# Designing a minibinder against bacterial HPr

Target sequence: MREITYVLKAPMGLHGRPAGLLAGAAGKYKCAIEVGSPAKMVNAKRVIGVMALTLKQGNEVTMTFDGDDEEAAAAFFADFLEKNV

Starting binder sequence: SLLSPEERERERRERFEEQKRLAKALIEEVAEQFLEEAPLSPDALREMRREKERAFRRLFGGGAEDPDEVANEAIIRLYDIYKRYAAKAAARQ

The two are predicted to dock like this:
Amino acid sequence: MREITYVLKAPMGLHGRPAGLLAGAAGKYKCAIEVGSPAKMVNAKRVIGVMALTLKQGNEVTMTFDGDDEEAAAAFFADFLEKNV
Amino acid sequence: SLLSPEERERERRERFEEQKRLAKALIEEVAEQFLEEAPLSPDALREMRREKERAFRRLFGGGAEDPDEVANEAIIRLYDIYKRYAAKAAARQ
């Protein structure tokens, strides 16, 4: 299992278009991908759950990756978060 | 760049058109996920279709709006529609 953390910089946080992009990209990986905070992690492949997190600018987001392609997924999303949120 | 000013402008315009197509695809993908989460009433489906059509008119109606911003606003509005009708469906249980 791999884990990454990132402090959100986007004005809307992890909501709207960024949430849609995250869920769409997560769906291309075989591993289980979760996103959220330590108290509440949701399936990153389901945009409804991601938007319902209500993670705002300045909040720390955690993503976890567990499966065969977890290393590739973790590398992709580390870059994705920096570029999109 | 070896491109003339006219060729550079054509490439910018082509990238803008592609950005609009990508925004539309994202809106459609997100809306489809909302439909998969729960069966929605005919009223909810109609309202979501109306929001998609509004967003697509903004993308392709000849204006210069930022396609990423159009997609962002559309996705938020679709989510708000989904929440409203999903809450109503649960209350009728």

The target is a bacterial phosphocarrier protein of the HPr family, and the binder is a helical protein of 93 residues. Nothing here is measured in a lab: both structures and outcomes are computed.

The site has two neighbouring parts. One is the target's His15 and Gly16 loop, leading into a helix with Arg17, Gly20 and Leu21. The other is its Lys45 and Arg46 loop, followed by the greasy helical residues Val47, Ile48 and Met51. The binder meets them with its first helix (Leu26, Val30, Gln33, Phe34, Glu37) and its third (Asp68, Asn72, Ile75, Ile76, Tyr79, Tyr82).

Each trial is made from the best design so far and compared with it.

## Trial 1: A71G

Introduce A71G and what you get is a large decline in predicted binding. The binder's Ala71, in helix 3, only grazes the target's Arg17, yet with glycine there the binder cannot be placed reliably. So faint a contact hardly explains this. More likely, flexible glycine unsettles a helix that carries many interface residues. Alanine stays.

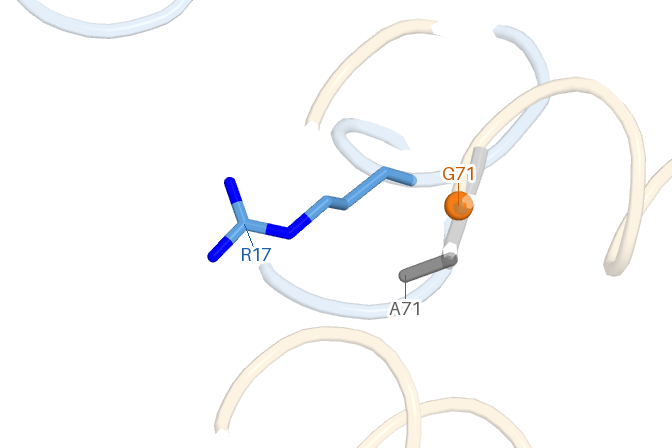
A71G beside the target's Arg17, with the old side chain gray, the new one orange and target residues blue. These views use one predicted model apiece and draw its polar contacts as dashes; the description keeps to bonds found in a majority of the models.

## Trial 2: Y79L

Should Y79L be made, recognition of the target is predicted to deteriorate sharply. Tyr79, on binder helix 3, lies against the target's His15, Ile48 and Met51, and the leucine variant has no dependable bound position. Leucine is hydrophobic but shorter and branched, which suggests that this spot needs the reach and flat face of a ring. Tyrosine stays.

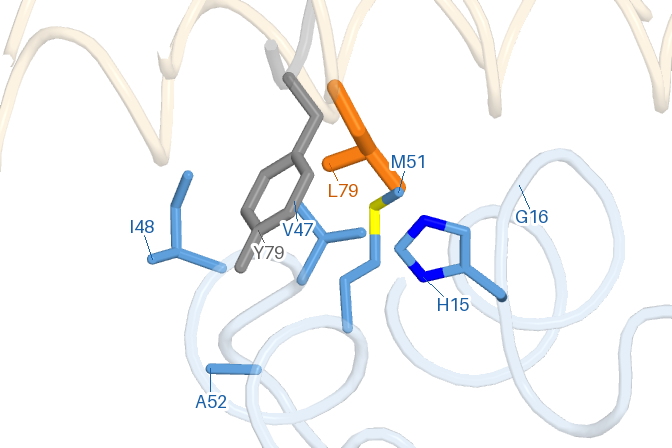
Y79L laid onto the earlier design's pose, with target residues including His15, Ile48 and Met51.

## Trial 3: A25E

Carrying A25E, the design is predicted to be a stronger binder than the best design so far. Position 25, in binder helix 1, has no lasting contact with the target as either residue, so contacts do not explain the gain. Glutamate might pair with the binder's own nearby lysines and steady the helix. A25E is carried forward.

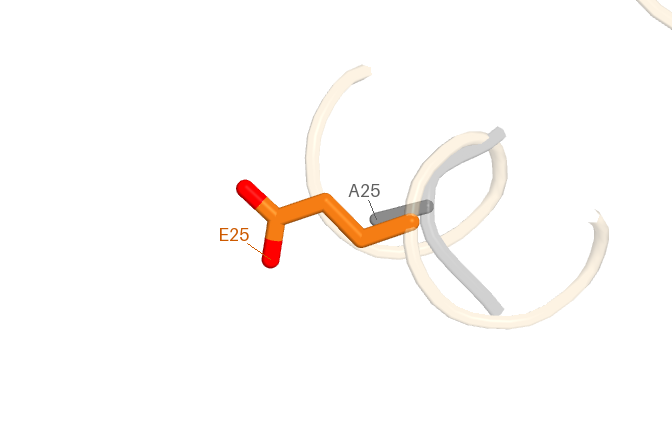
A25E, with no target residue close enough to be drawn.

## Trial 4: D68L+I75A

Introduce D68L+I75A and computed binding falls steeply. Both positions are in binder helix 3. Asp68 forms a salt bridge with the target's Arg17, while Ile75 covers Gly16, Arg17 and Met51. Leucine cannot pair with a charge, alanine fills much less space, and the variant has no reliable placement. Either loss could be responsible, and the pair is dropped.

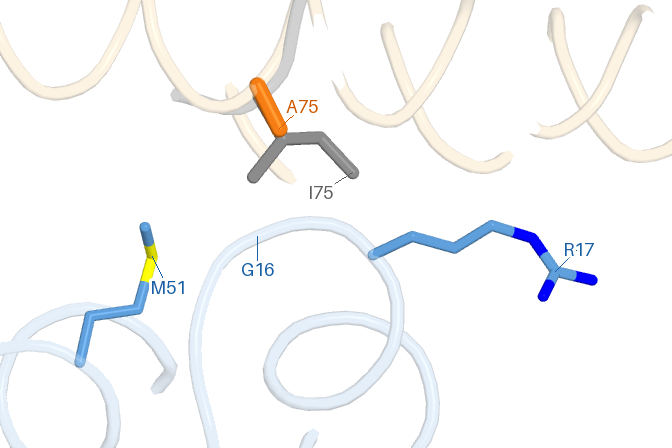
I75A laid onto the earlier design's pose, with the target's Gly16, Arg17 and Met51.

## Trial 5: D80N

Should D80N be made, recognition of the target is expected to improve. Neither aspartate nor asparagine at this position in binder helix 3 holds a contact with the target. The mutation removes a negative charge next to the binder's Tyr79 while keeping nearly the same shape, but the contacts offer no reason for the benefit. D80N joins A25E in the best design so far.

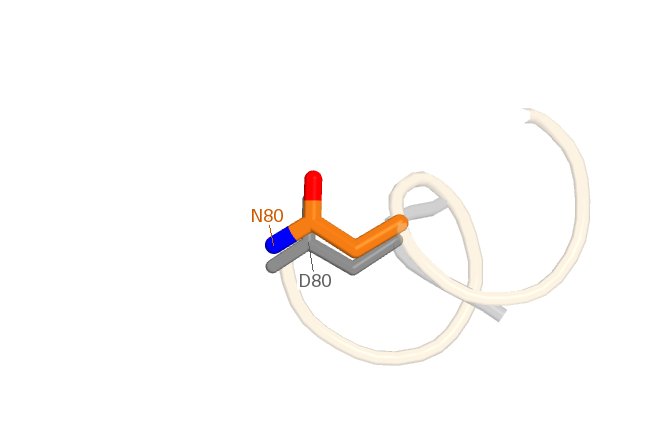
D80N, with no target residue near enough to show.

## Trial 6: A64E+A86K

Carrying A64E+A86K, the design is predicted to be a weaker binder. Position 64 lies in a binder loop and position 86 in helix 3, and neither engages the target before or after. The contacts do not account for the decline, and the two new charges cannot be judged separately. Both alanines stay.

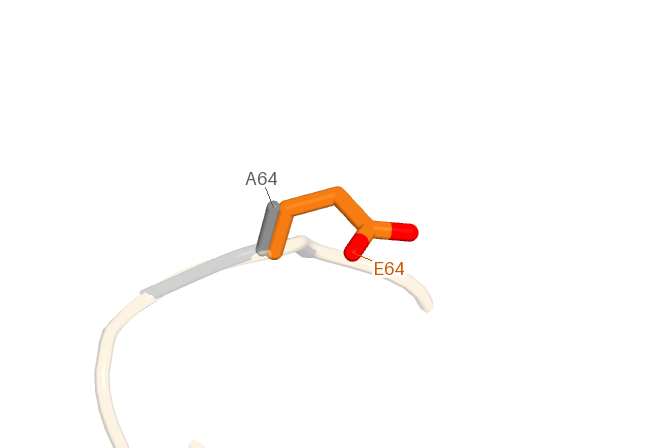
A64E, with no target residue within drawing range.

## Trial 7: N72G

Introduce N72G and the result is a large drop in modelled binding. Asn72, on binder helix 3, rests against the target's Arg17 and hydrogen-bonds to its backbone. Glycine only brushes Gly16 and Arg17. A bond to the backbone constrains both distance and direction, so its loss probably loosens the fit, and glycine may also weaken the helix. Asparagine stays.

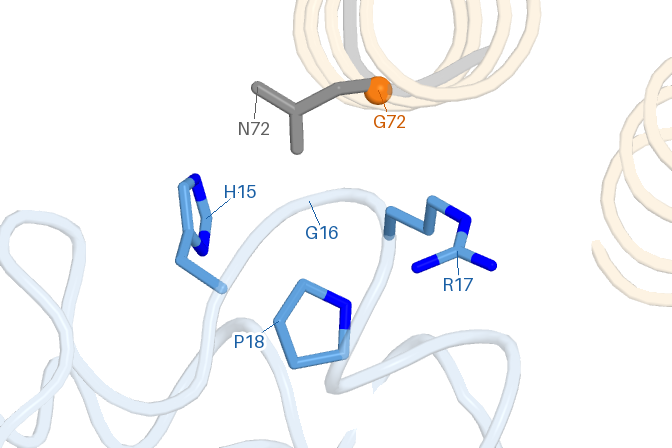
N72G with the target's His15, Gly16, Arg17 and Pro18.

## Trial 8: Q33F

Should Q33F be made, predicted recognition deteriorates greatly. In the best design so far, Gln33 of binder helix 1 touches the target's Val47 and hydrogen-bonds to the backbone of both Lys45 and Val47. Phenylalanine keeps the side-chain contact but cannot make those bonds. Even beside a hydrophobic residue, an amide that satisfies the backbone seems worth more than extra bulk. Glutamine stays.

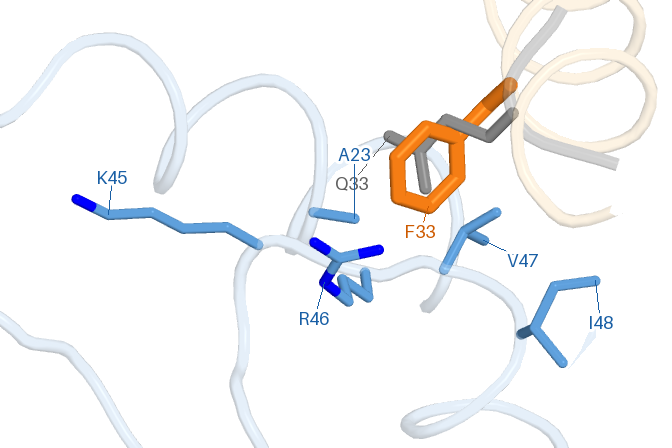
Q33F with target residues including Lys45, Arg46 and Val47.

## Trial 9: E36R

Carrying E36R, the design is expected to bind more weakly than the best design so far. Neither residue at this position in binder helix 1 keeps a contact with the target. The target's Arg46 is nearby, however, so turning a negative charge positive may bring repulsion at a distance. Glutamate stays.

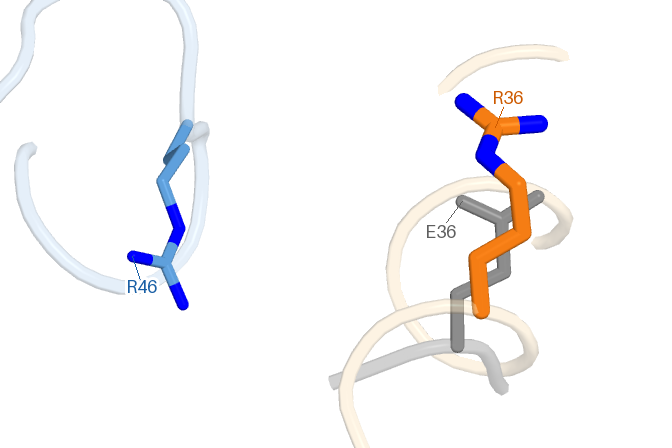
E36R near the target's Arg46.

## Trial 10: L26M

Introduce L26M and you get a large decline in predicted binding. Leu26, on binder helix 1, now nestles against the target's Arg17, Gly20 and Leu21. Methionine still reaches Arg17 and Leu21 but loses Gly20. A glycine leaves a shallow hollow on a helix surface, and branched leucine plausibly fills it better than a slender, flexible chain. Leucine stays.

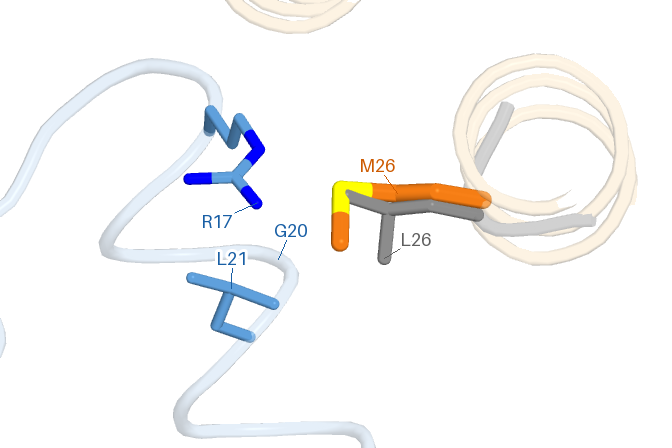
L26M with the target's Arg17, Gly20 and Leu21.

## Trial 11: Y82R

Should Y82R be made, recognition is predicted to suffer badly. Tyr82, on binder helix 3, leans on the target's Ile48, and with arginine no convincing complex emerges. An aromatic ring gives isoleucine a broad nonpolar partner, which a flexible, charged side chain probably cannot supply. Tyrosine stays.

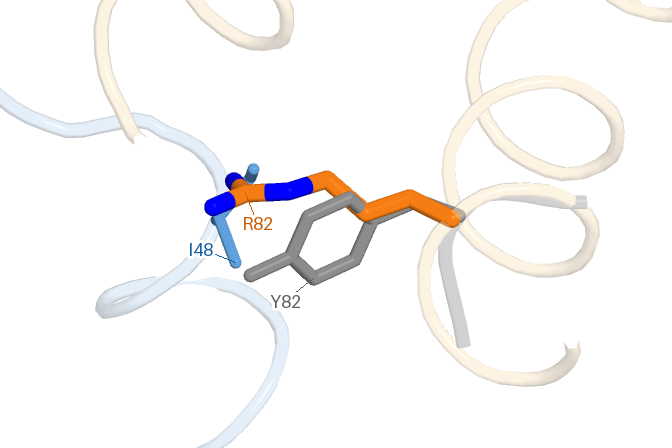
Y82R laid onto the earlier design's pose, beside the target's Ile48.

## Trial 12: L26Q+Q33E

Carrying L26Q+Q33E, the design is a far weaker binder by prediction. Its position on the target becomes uncertain. On binder helix 1, glutamine puts a polar group where Leu26 met the target's Arg17, Gly20 and Leu21. Glutamate keeps the shape of Gln33 but cannot donate a hydrogen bond, which may disrupt the links to the backbone of the target's Lys45 and Val47. The two effects cannot be separated, and the pair is dropped.

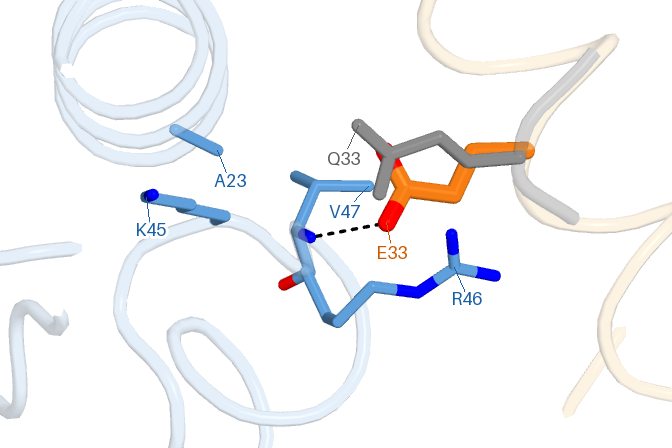
Q33E with target residues including Lys45, Arg46 and Val47.

## Trial 13: Y79R

Introduce Y79R and computed binding drops heavily. The binder's Tyr79 sits at this stage against the target's His15 and Met51, and the arginine variant cannot be positioned with confidence. Arginine offers length and leucine offered hydrophobicity, yet neither substitutes for tyrosine. The likely requirement is its ring, perhaps with its hydroxyl. Tyrosine stays.

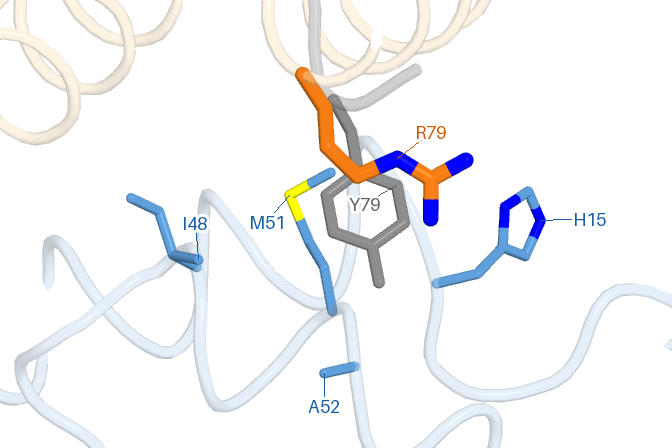
Y79R with the target's His15, Ile48, Met51 and Ala52.

## Trial 14: L40D+Y85E

Should L40D+Y85E be made, recognition of the target is predicted to improve. Position 40 is in a binder loop and position 85 in helix 3, and neither has a persistent target contact before or after. Two largely hydrophobic side chains become acidic, which may suit the solvent or the site's positive charges. The contacts neither confirm this nor show which mutation helps. Both are carried forward, alongside A25E and D80N.

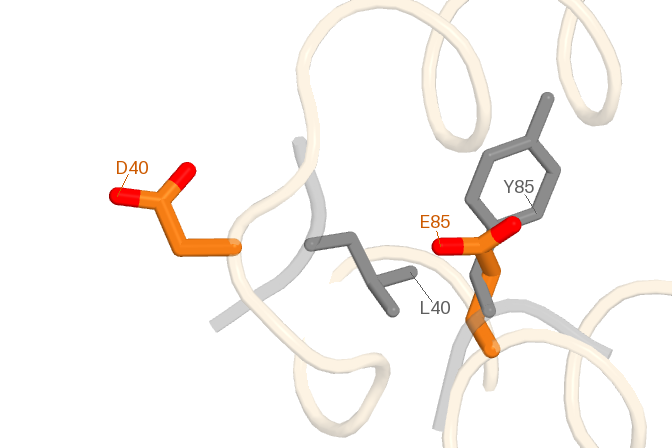
L40D+Y85E, with no target residue close enough to appear.

## Trial 15: L26A

Carrying L26A, the design is expected to be a much weaker binder. Alanine is too short to replace the binder's Leu26 across the target's Arg17, Gly20 and Leu21, and no reliable bound arrangement is found. Together with the methionine and glutamine variants, this points to a need for nonpolar bulk of a particular shape. Leucine stays.

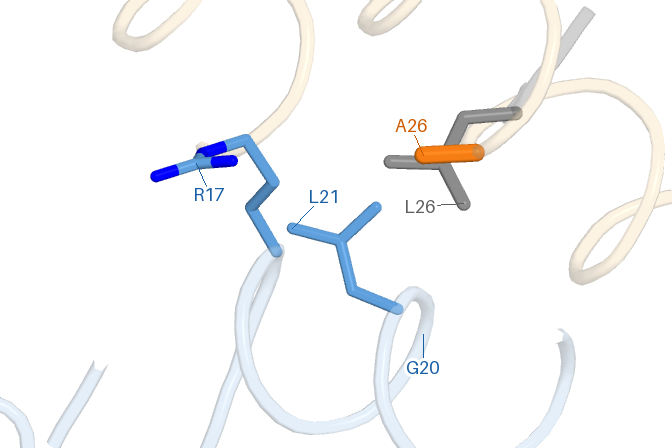
L26A with the target's Arg17, Gly20 and Leu21.

## Trial 16: E37A+I76V

Introduce E37A+I76V and what you get is a steep decline in modelled binding. Glu37, on binder helix 1, forms a salt bridge with the target's Arg46 and touches Ile48, whereas alanine only skims them. Ile76, on binder helix 3, covers the target's His15 and Gly16, while the shorter valine meets these and Met51 only lightly. Both parts of the site lose contact, so neither mutation can be singled out. The pair is dropped.

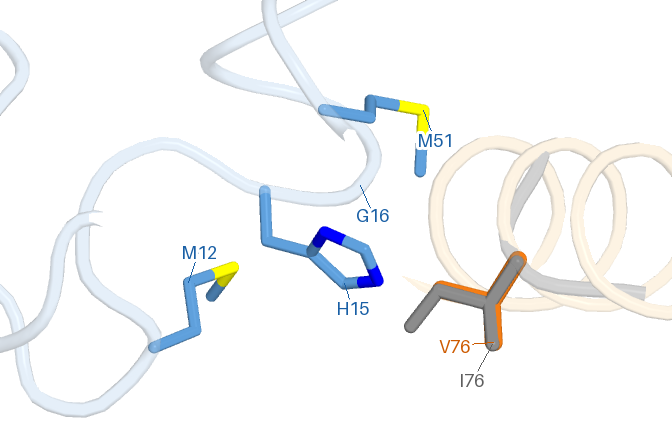
I76V with the target's Met12, His15, Gly16 and Met51.

## Trial 17: E29V

Should E29V be made, predicted recognition continues essentially unaltered. Glu29, on binder helix 1, makes only a glancing contact with the target's Gly24, and valine keeps none. That contact apparently contributes little. With no clear gain, glutamate stays.

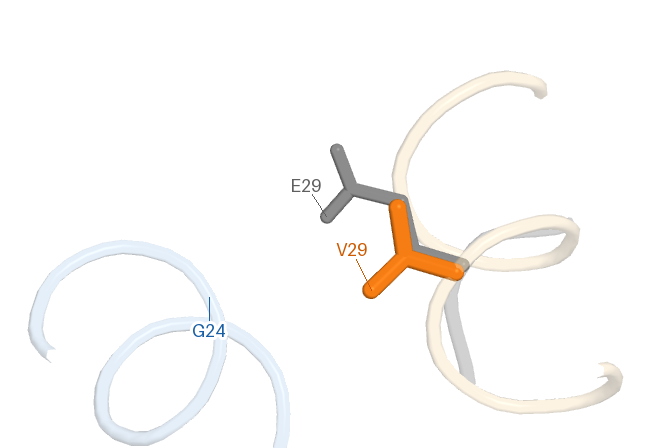
E29V near the target's Gly24.

## The final design

The best design overall is that of trial 14, with A25E+L40D+D80N+Y85E. Its interface is modelled with confidence, and it is predicted to bind far better than the start, although none of the four mutated residues holds a contact with the target.

Final binder sequence: SLLSPEERERERRERFEEQKRLAKELIEEVAEQFLEEAPDSPDALREMRREKERAFRRLFGGGAEDPDEVANEAIIRLYNIYKREAAKAAARQ

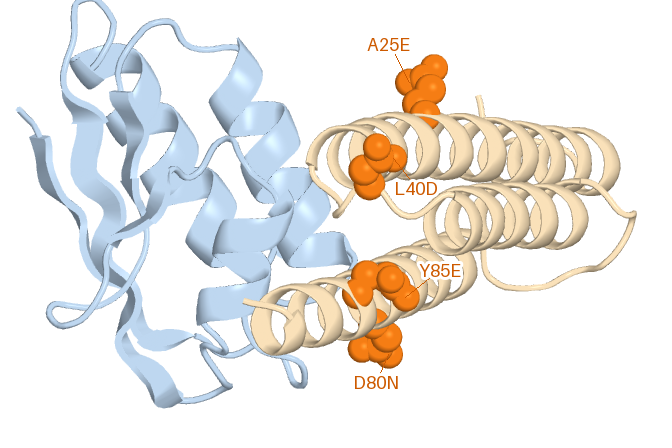
The whole final complex, with the target pale blue, the binder pale orange and side chains that differ from the start as orange spheres.

## What this target wants from a binder

The predictions favor closely fitted nonpolar side chains. Binder position 26 needs branched leucine over the target's Gly20 and Leu21. Tyrosine is preferred at 79, against the target's His15 and Met51, and at 82, against Ile48. The binder's Val30 and Phe34 cover the target's Val47 and Ile48 but were never varied.

They also favor amides that bond to the target's backbone: binder Gln33 to Lys45 and Val47, and binder Asn72 to Arg17. The binder's Asp68 and Glu37 pair with the target's Arg17 and Arg46, while its Ile75 and Ile76 cover the region around Gly16. These four look worth keeping, though they were only mutated in pairs.

The changes to avoid, by these predictions, are glycine at binder positions 71 and 72, arginine at 36, 79 or 82, and shrinking or reshaping the fitted side chains. The predicted gains come from outside the direct interface, but other changes there are unfavorable, and both adding and removing negative charge can help. Each such position needs its own test.